Shaping a nanobody against a RelE/ParE family toxin

The target is a type II toxin-antitoxin system RelE/ParE family toxin from Betaproteobacteria.

Target sequence: MKIQLLSTAFADIAEAQMFYEQQQKDLGVYFQDAIFADIDSLIVYAGVHSQFFGFYRALSKIFPYAIYYKVEAESVIVWHILDCRARPTHIKRMLKN

Starting nanobody, numbered sequentially along the chain: QVKLEESGGGSVQAGGSLRLSCAASGHTSGFRIMGWFRQVPGKEREGVARIYRTYGFAWYADSVRDRFTISQDNAKNTVYLQMNSLKLEDTAIYYCTLGREGGLFSSDEWDVWGQGTQVTVSS

Predicted starting complex, target first:
């Protein structure tokens, strides 16, 4: 089982990281570490989460973010990492891309 | 037991570029992050850049953002720091680091350190 992130997921992390870092020094680093720990957990838990518009949706343990992923053959493909408080229409639009 | 060997330091004029390399040897599985710190004599070490080895995600200090790029070659257990548009204030000893988990840019959070390589920027 391999975990891969699409460039869209990397962009999501970078955007969120900058947002949190602007609020408090080192909060962006803390967000980054927490999110990658959540992503790492998919080695064990991929496929057990509820689905949302054709994607598995895993909730971050610490931050109000969700990890949207698909399982293809022996790989977990992370497409997006989005704020849980975002409007459903925004989430749908991001996941279409 | 893991060792880090830096190379690529030297002298360069302001505005120039240097590329640092750091090769890790030994059993590196379980170390998830590599990074670079720098130290001006008489001052505290400061974090410069870090990269998650598995995912390739990079983080940069504000003072070097857009000028420095960290990258890796996992086949060689090597991380690189491309330093462009160098300024006088970039003069420092640069240390490669290896850590089990991500943390703050505190030097306490990193498990393995190289010996350092000098970078000198002149006008």
């Amino acid at each position: 089982m391999k975990i891969q992130l699409l460039s869209t997921a990397f962009a999501d992390i970078a955007e969120a990281q900058m947002f949190y870092e602007q609020q408090q020094k080192d909060l962006g680093v803390y967000f980054q570490d927490a999110i990658f720990a959540d992503i790492d957990s998919l080695i064990v838990y991929a496929g057990v989460h509820s689905q949302f518009f054709g994607f598995y949706r895993a909730l971050s343990k610490i931050f109000p973010y969700a990890i949207y992923y698909k399982v293809e053959a022996e790989s977990v493909i992370v497409w997006h990492i989005l704020d849980c408080r975002a409007r459903p229409t925004h989430i749908k639009r991001m996941l279409k891309n | 037991q893991v060792k880090l060997e830096e190379s690529g330091g030297g002298s360069v004029q302001a505005g120039g570029s240097l590329r640092l390399s750091c090769a890790a040897s030994g059993h590196t599985s379980g170390f998830r992050i590599m990074g670079w710190f720098r130290q001006v004599p008489g001052k505290e070490r400061e974090g410069v850049a870090r990269i998650y080895r598995t995912y390739g995600f990079a983080w940069y200090a504000d003072s070097v953002r857009d000028r420095f790029t960290i990258s890796q070659d996992n086949a060689k257990n090597t991380v690189y720091l491309q330093m462009n548009s160098l300024k006088l204030e970039d003069t420092a000893i640069y240390y490669c680091t290896l850590g089990r988990e991500g943390g703050l840019f505190s030097s306490d959070e990193w498990d393995v350190w190289g010996q350092g390589t000098q970078v000198t920027v002149s006008s």

Every structure and outcome here is computed rather than measured, so changes in binding are a model's predictions about each variant's interface.

Q: In the binder's CDR2, F57 packs against the target's helical F10, I13, Q32 and F36. What does F57I do?

A: The variant ranks lower than the starting design, and the model cannot place it confidently on the target. A branched isoleucine probably covers this largely hydrophobic patch less well than a flat ring does.

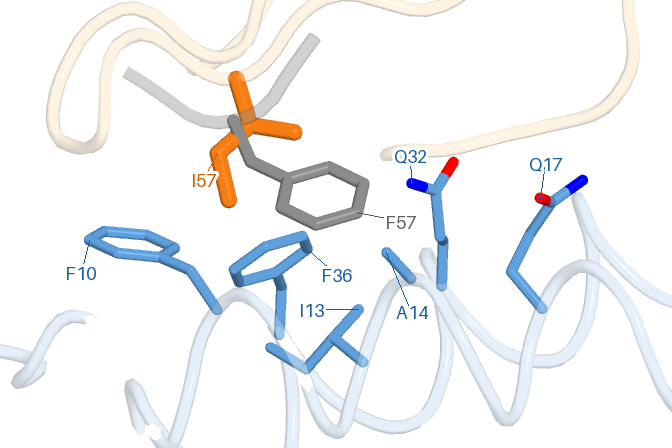
F57I near the target's F10, I13, Q32 and F36, with the old side chain gray, the new one orange and target residues blue. In every panel, a dashed line is a polar contact in that particular model; the text goes by what most predictions agree on, which may be fewer bonds.

Q: Also in CDR2, Y52 lies against the target's Q32 and F36 and hydrogen-bonds to D33, while Y55 touches I3, L5, F10, F36, I39 and D40, hydrogen-bonding to the last. How do Y52T and Y55N fare together?

A: The modelled interface deteriorates, and no reliable pose emerges. Both replacements can form hydrogen bonds but probably lack tyrosine's reach and packing surface. Their separate effects are unknown from this round.

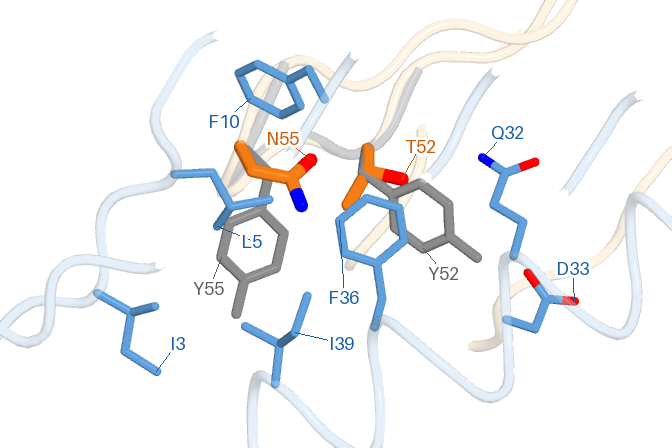
Y52T and Y55N overlaid on the earlier design's pose, with the target's L5, F10, Q32, D33 and F36.

Q: The binder's I33, in CDR1, has no lasting target contact, and L104, in CDR3, grazes the target's D26 and V29. What follows from I33L with L104G?

A: The pair ranks higher and becomes the best design so far. L33 stays off the target, while G104 brushes V29 and D33. The binder's W59 gains contact with the target's G28, and Y55 loses I3. Glycine may let CDR3 settle more comfortably, though either substitution could be responsible.

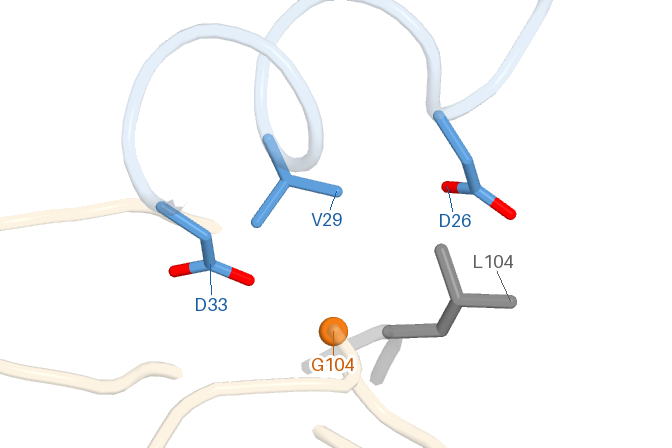
L104G beside the target's D26, V29 and D33.

Q: The binder's R32, in CDR1, rests against the target's D40 in a salt bridge, and Y52 still meets Q32, D33 and F36. What happens with R32W and Y52R?

A: This variant ranks far lower, with its placement uncertain. Tryptophan cannot form the salt bridge, and arginine removes an aromatic ring from beside F36. Either loss could contribute.

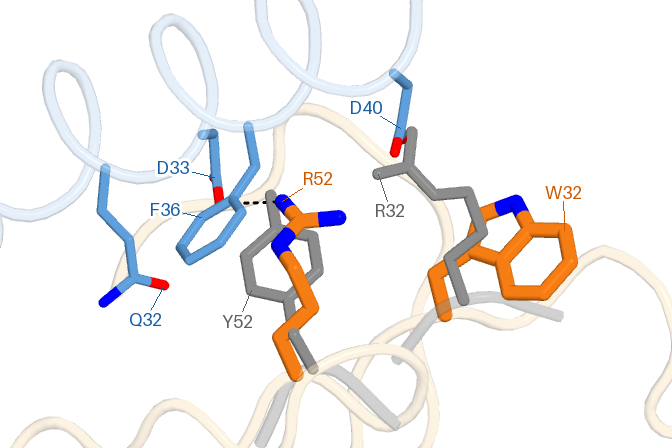
R32W and Y52R with the target's Q32, D33, F36 and D40.

Q: G102 in CDR3 makes only glancing contact with the target's D33. What is the effect of G102R?

A: The ranking is essentially unchanged, and glycine stays. R102 packs against D33 without a salt bridge, and W59 loses the target's G28. A positive charge near an acid does not guarantee a gain.

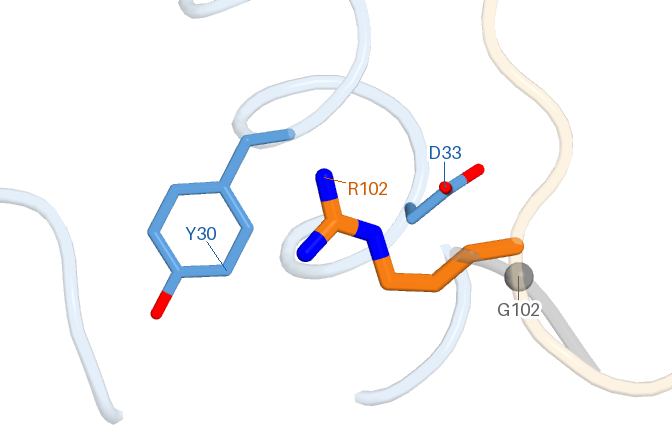
G102R near the target's Y30 and D33.

Q: R50 in CDR2 hydrogen-bonds to the target's Q32 and forms a salt bridge with D33. F57 now touches F10, I13, A14, Q17, Q32 and F36. Where do R50K and F57R leave the design?

A: The modelled interface deteriorates sharply, and the model settles on no dependable pose. Lysine keeps the charge but offers fewer hydrogen bonds, while arginine at 57 brings a charge to a largely nonpolar patch. Both are plausible costs.

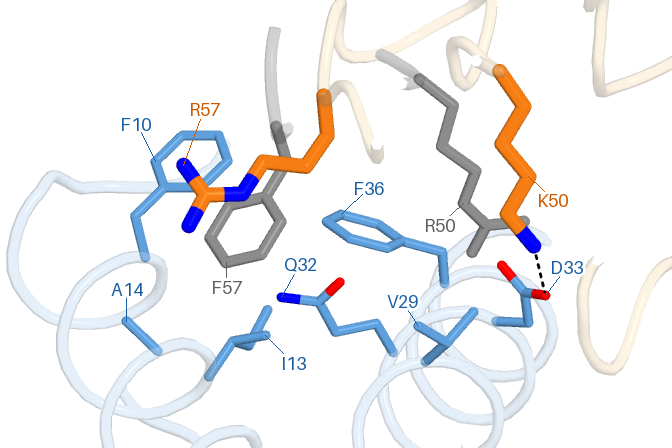
R50K and F57R among the target's F10, I13, Q32, D33 and F36.

Q: The binder's R32 both packs against the target's D40 and pairs with its charge. What does R32K do?

A: The modelled interface improves, making this the best design so far. K32 keeps the salt bridge without the packing, and Y55 regains the target's I3. The charge pairing seems to be the useful part, although the contacts do not clearly explain lysine's advantage.

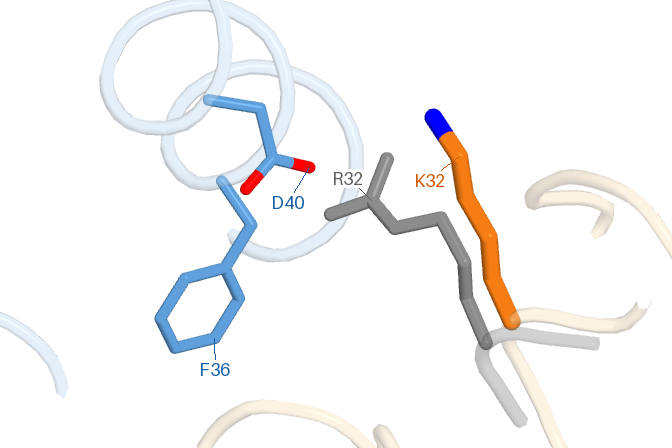
R32K beside the target's F36 and D40.

Q: Y55 spans the target's strand residues I3 and L5 and helical F10, F36 and D40, with a hydrogen bond to D40. In CDR3, G103 bonds to D33 through its backbone. What comes of Y55S with G103D?

A: The pair ranks much lower, and its pose is unresolved. Serine is probably too small to cover the hydrophobic patch, and the new aspartate may repel the target's D33. This round cannot separate the two.

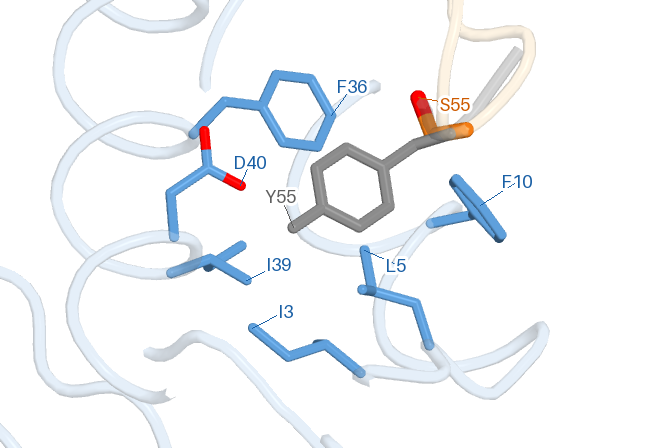
Y55S overlaid on the earlier design's pose, with the target's I3, L5, F10, F36, I39 and D40.

Q: The ring of F57 reaches the target's F10, I13, A14, Q17, Q32 and F36. How does F57L compare?

A: It ranks lower. L57 retains the other contacts but loses A14 and Q17. The binder's framework D62 also no longer sits near the like-charged target E21, yet that brings no net benefit. As with isoleucine, an aliphatic side chain appears to cover too little of this surface.

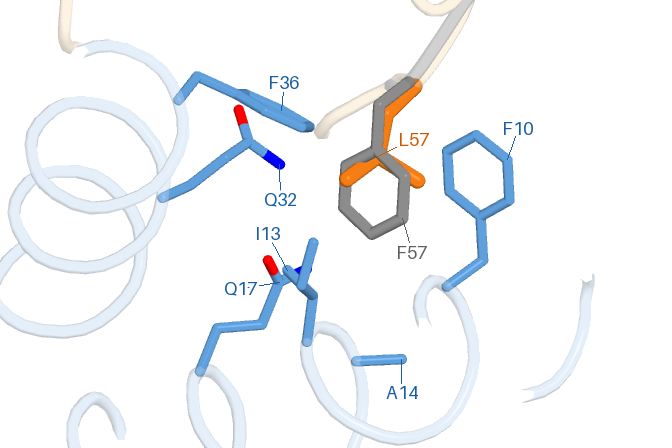
L57 from the F57L substitution, near the target's F10, I13, A14, Q17, Q32 and F36.

Q: R50 engages both Q32 and D33 on the target. What happens with R50H?

A: The modelled interface deteriorates. H50 only skims Q32, with neither the hydrogen bond nor the salt bridge. The binder's F105 picks up the target's D26, but Y55 loses F10, F57 loses Q17 and W59 loses E21. Shorter and mostly uncharged, histidine seems unable to anchor CDR2 as arginine does.

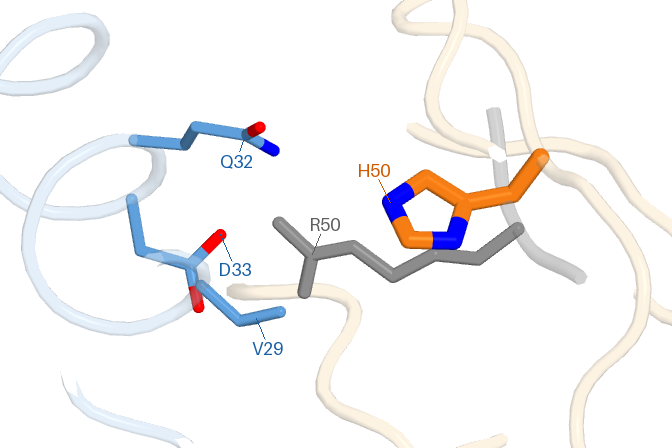
R50H with the target's V29, Q32 and D33.

Q: In the best design so far, Y52 packs against the target's F36 and directs its hydrogen bond to D40. What does Y52T do by itself?

A: The variant falls far lower in the ranking. T52 still touches F36, but the hydrogen bond is gone. Tyrosine's length probably matters because it carries the hydroxyl out to a target aspartate.

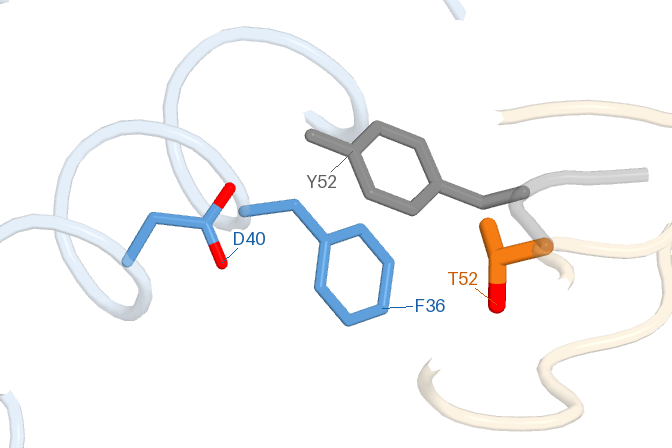
Y52T beside the target's F36 and D40.

Q: W59 in CDR2 lies across the target's Q17, E21, G28 and V29, and G103 has its backbone bond to D33. How do W59Y and G103N fare?

A: They rank about level with the best design so far and are not kept. Y59 packs against Q17 and V29 and hydrogen-bonds to E21. N103 only grazes D33, and F57 loses Q17. Tyrosine seems a workable ring here, though gains and losses may be cancelling.

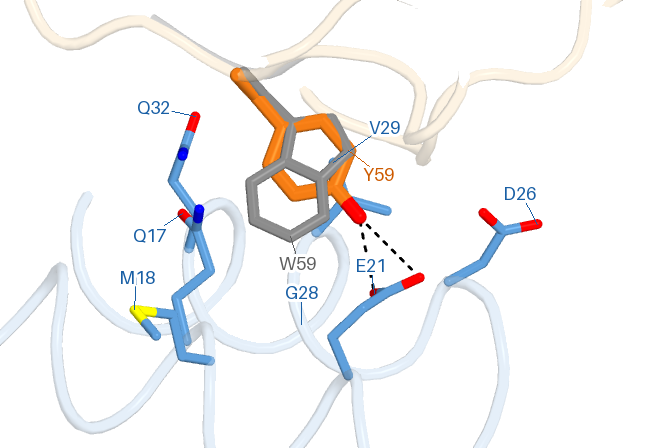
W59Y near the target's Q17, E21, G28 and V29.

Q: E109 in CDR3 makes no consistent contact with the target. What is the effect of E109A?

A: The design ranks higher, and the substitution is carried forward. A109 is also clear of the target, and Y55 loses I3, so the contacts offer no explanation. Removing a negative charge may suit a site bearing E21, D33 and D40.

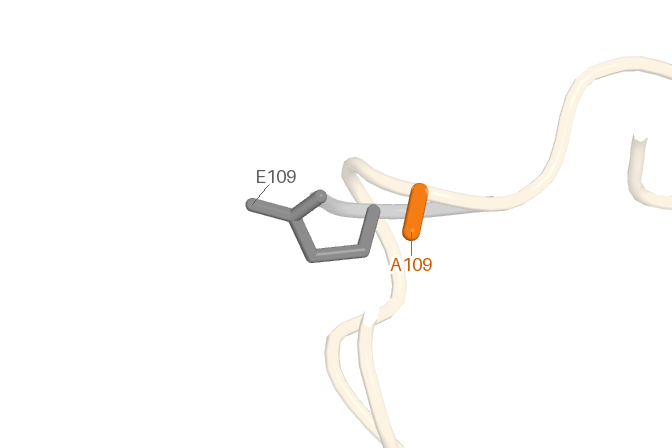
E109A, with no target residue close enough to be drawn.

Q: G103 hydrogen-bonds to the target's D33 using only its backbone. What does G103F bring?

A: The modelled interface deteriorates. F103 keeps that bond and adds packing against the target's Y30, but Y52 loses the hydrogen bond it now makes to D33, and the binder's R65 loses the target's M18. The bulky ring may shift the binder at the expense of other contacts.

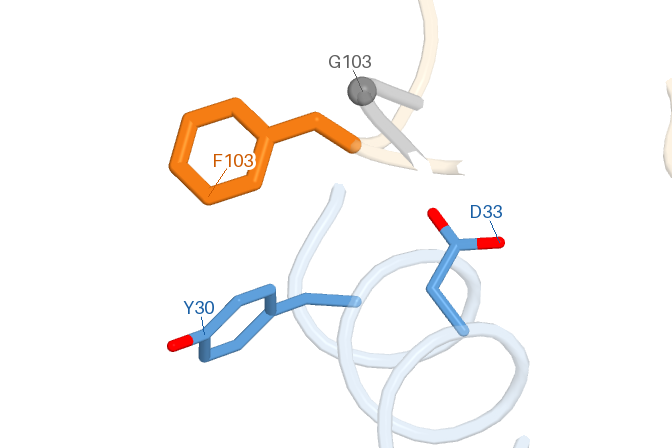
G103F near the target's Y30 and D33.

Q: G102 still just brushes the target's D33. What happens with G102A?

A: The variant ranks far lower. A102 packs against D33, Y52 loses its bond to that residue, and both W59 and R65 lose the target's M18. Size alone cannot be the reason, since arginine was tolerated in an earlier design. Disturbing the bonds around D33 is a more likely cause.

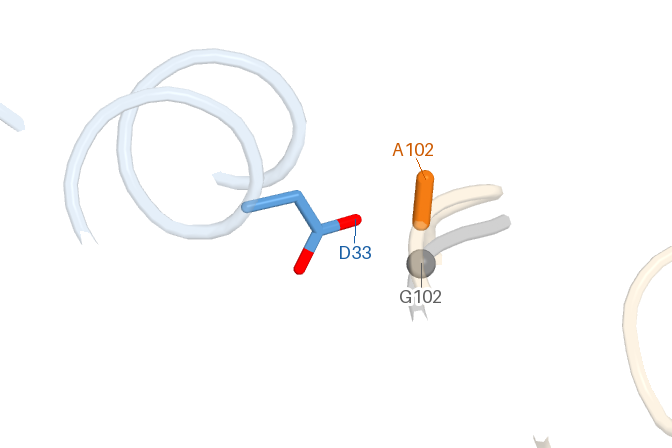
G102A beside the target's D33.

Q: Neither G99 nor S106 in CDR3 has a steady partner on the target. What follows from G99A with S106R?

A: The modelled interface improves, and both enter the best design so far. Neither new residue makes a lasting target contact, so any reason is tentative. Alanine could stiffen the loop, or arginine could complement the acidic site from a distance.

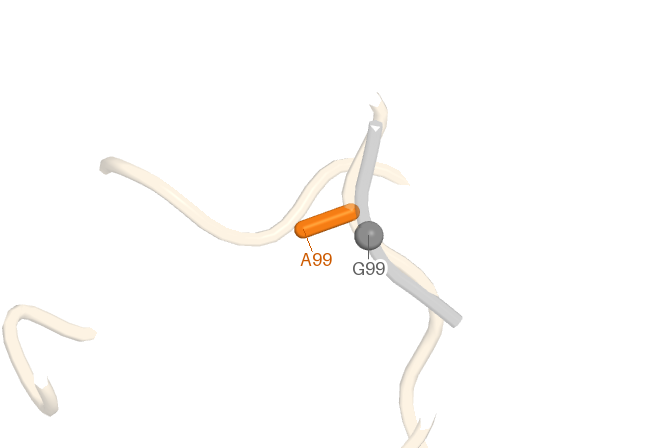
G99A, with no target residue within drawing range.

Q: In this design too, G102 sits at the edge of the target's D33. How does G102Q fare?

A: It ranks much lower. Q102 packs against the target's Y30 and D33, and R50 gains V29. However, Y52 leaves Q32 and switches its hydrogen bond from D33 to D40, while the binder's A58 loses a backbone bond to Q32. Alanine and glutamine both cost Y52 its bond to D33 and arginine did not, which suggests that disruption of CDR2 is the problem.

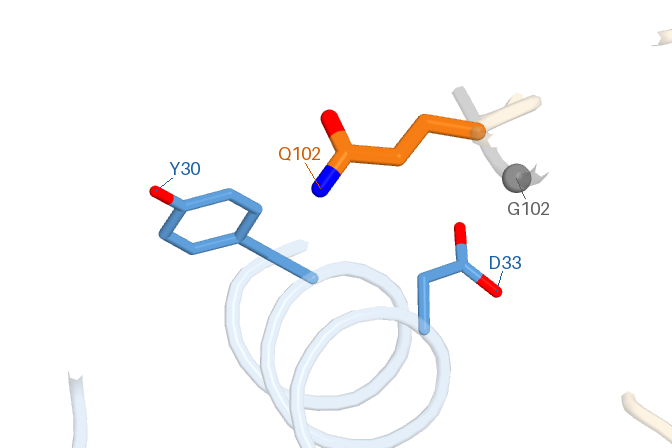
G102Q with the target's Y30 and D33.

Q: R50 holds the target's Q32 and D33, while W59 covers Q17, E21, G28 and V29. What do R50L and W59V do together?

A: The modelled interface deteriorates greatly. L50 has no stable target contact, and V59 merely skims Q32. F57 loses Q17, A58 loses its bond to Q32, and D62 is no longer near E21. Giving up both a charged anchor and a broad ring probably explains the drop, in unknown shares.

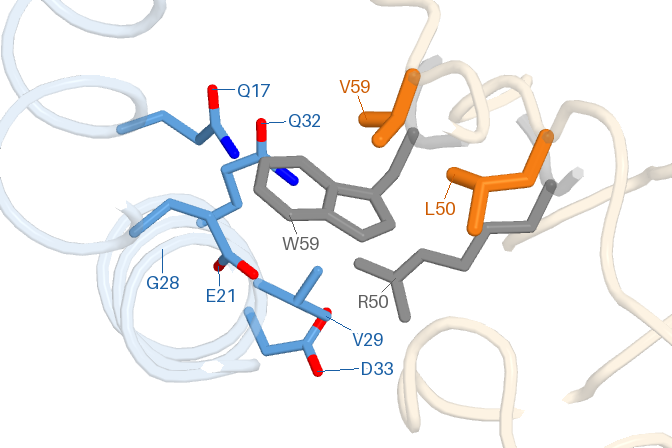
R50L and W59V near the target's Q17, E21, V29, Q32 and D33.

Q: In CDR2, R53 has no persistent target contact, and A58 bonds to the target's Q32 through its backbone. What comes of R53I with A58P?

A: The pair ranks higher and is kept. I53 stays off the target, and P58 preserves the backbone bond. Proline may steady the backbone between F57 and W59, but the contacts are unchanged and neither substitution is tested alone.

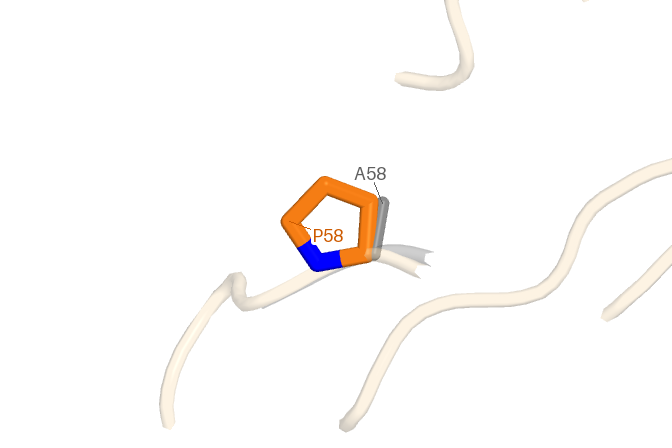
A58P, shown without target residues.

That last variant is the best design overall, carrying R32K, I33L, R53I, A58P, G99A, L104G, S106R and E109A. It ranks far higher than the start, and its interface is predicted with confidence.

Final sequence: QVKLEESGGGSVQAGGSLRLSCAASGHTSGFKLMGWFRQVPGKEREGVARIYITYGFPWYADSVRDRFTISQDNAKNTVYLQMNSLKLEDTAIYYCTLAREGGGFRSDAWDVWGQGTQVTVSS

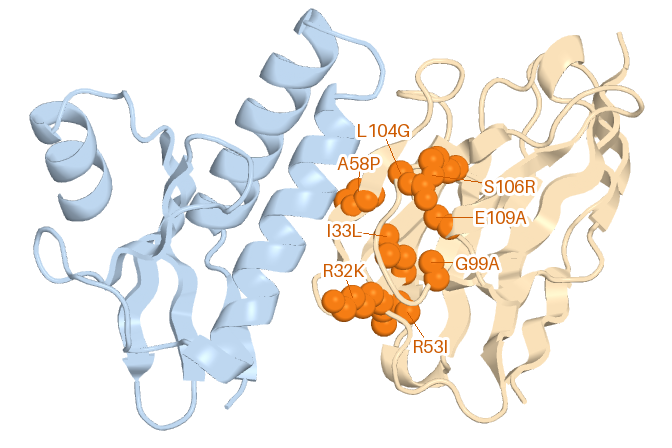
The whole final complex, with the target pale blue, the binder pale orange and side chains that differ from the start as orange spheres.

Against this target, the predictions favor an aromatic CDR2. The binder's Y55 covers the target's L5, F10, F36 and I39 and hydrogen-bonds to D40. F57 spreads over the helical surface around F10, I13 and F36, and Y52 combines packing on F36 with a bond to D33. Position 59 appears to suit a ring, tryptophan or possibly tyrosine, over Q17 and V29.

Around these rings, the predictions favor positive partners for the target's acids: arginine at binder position 50 for D33 and Q32, and lysine at 32 for D40. Backbone bonds complete the interface, from P58 to the target's Q32 and from G103 and G104 to D33, with glycine the safest choice at 102 through 104.

The changes to avoid are shrinking the CDR2 rings, replacing R50, and adding CDR3 side chains that gain packing while disturbing Y52. Most of the retained substitutions make little or no side-chain contact with the target, so the predictions favor preserving the central contacts and adjusting the residues around them.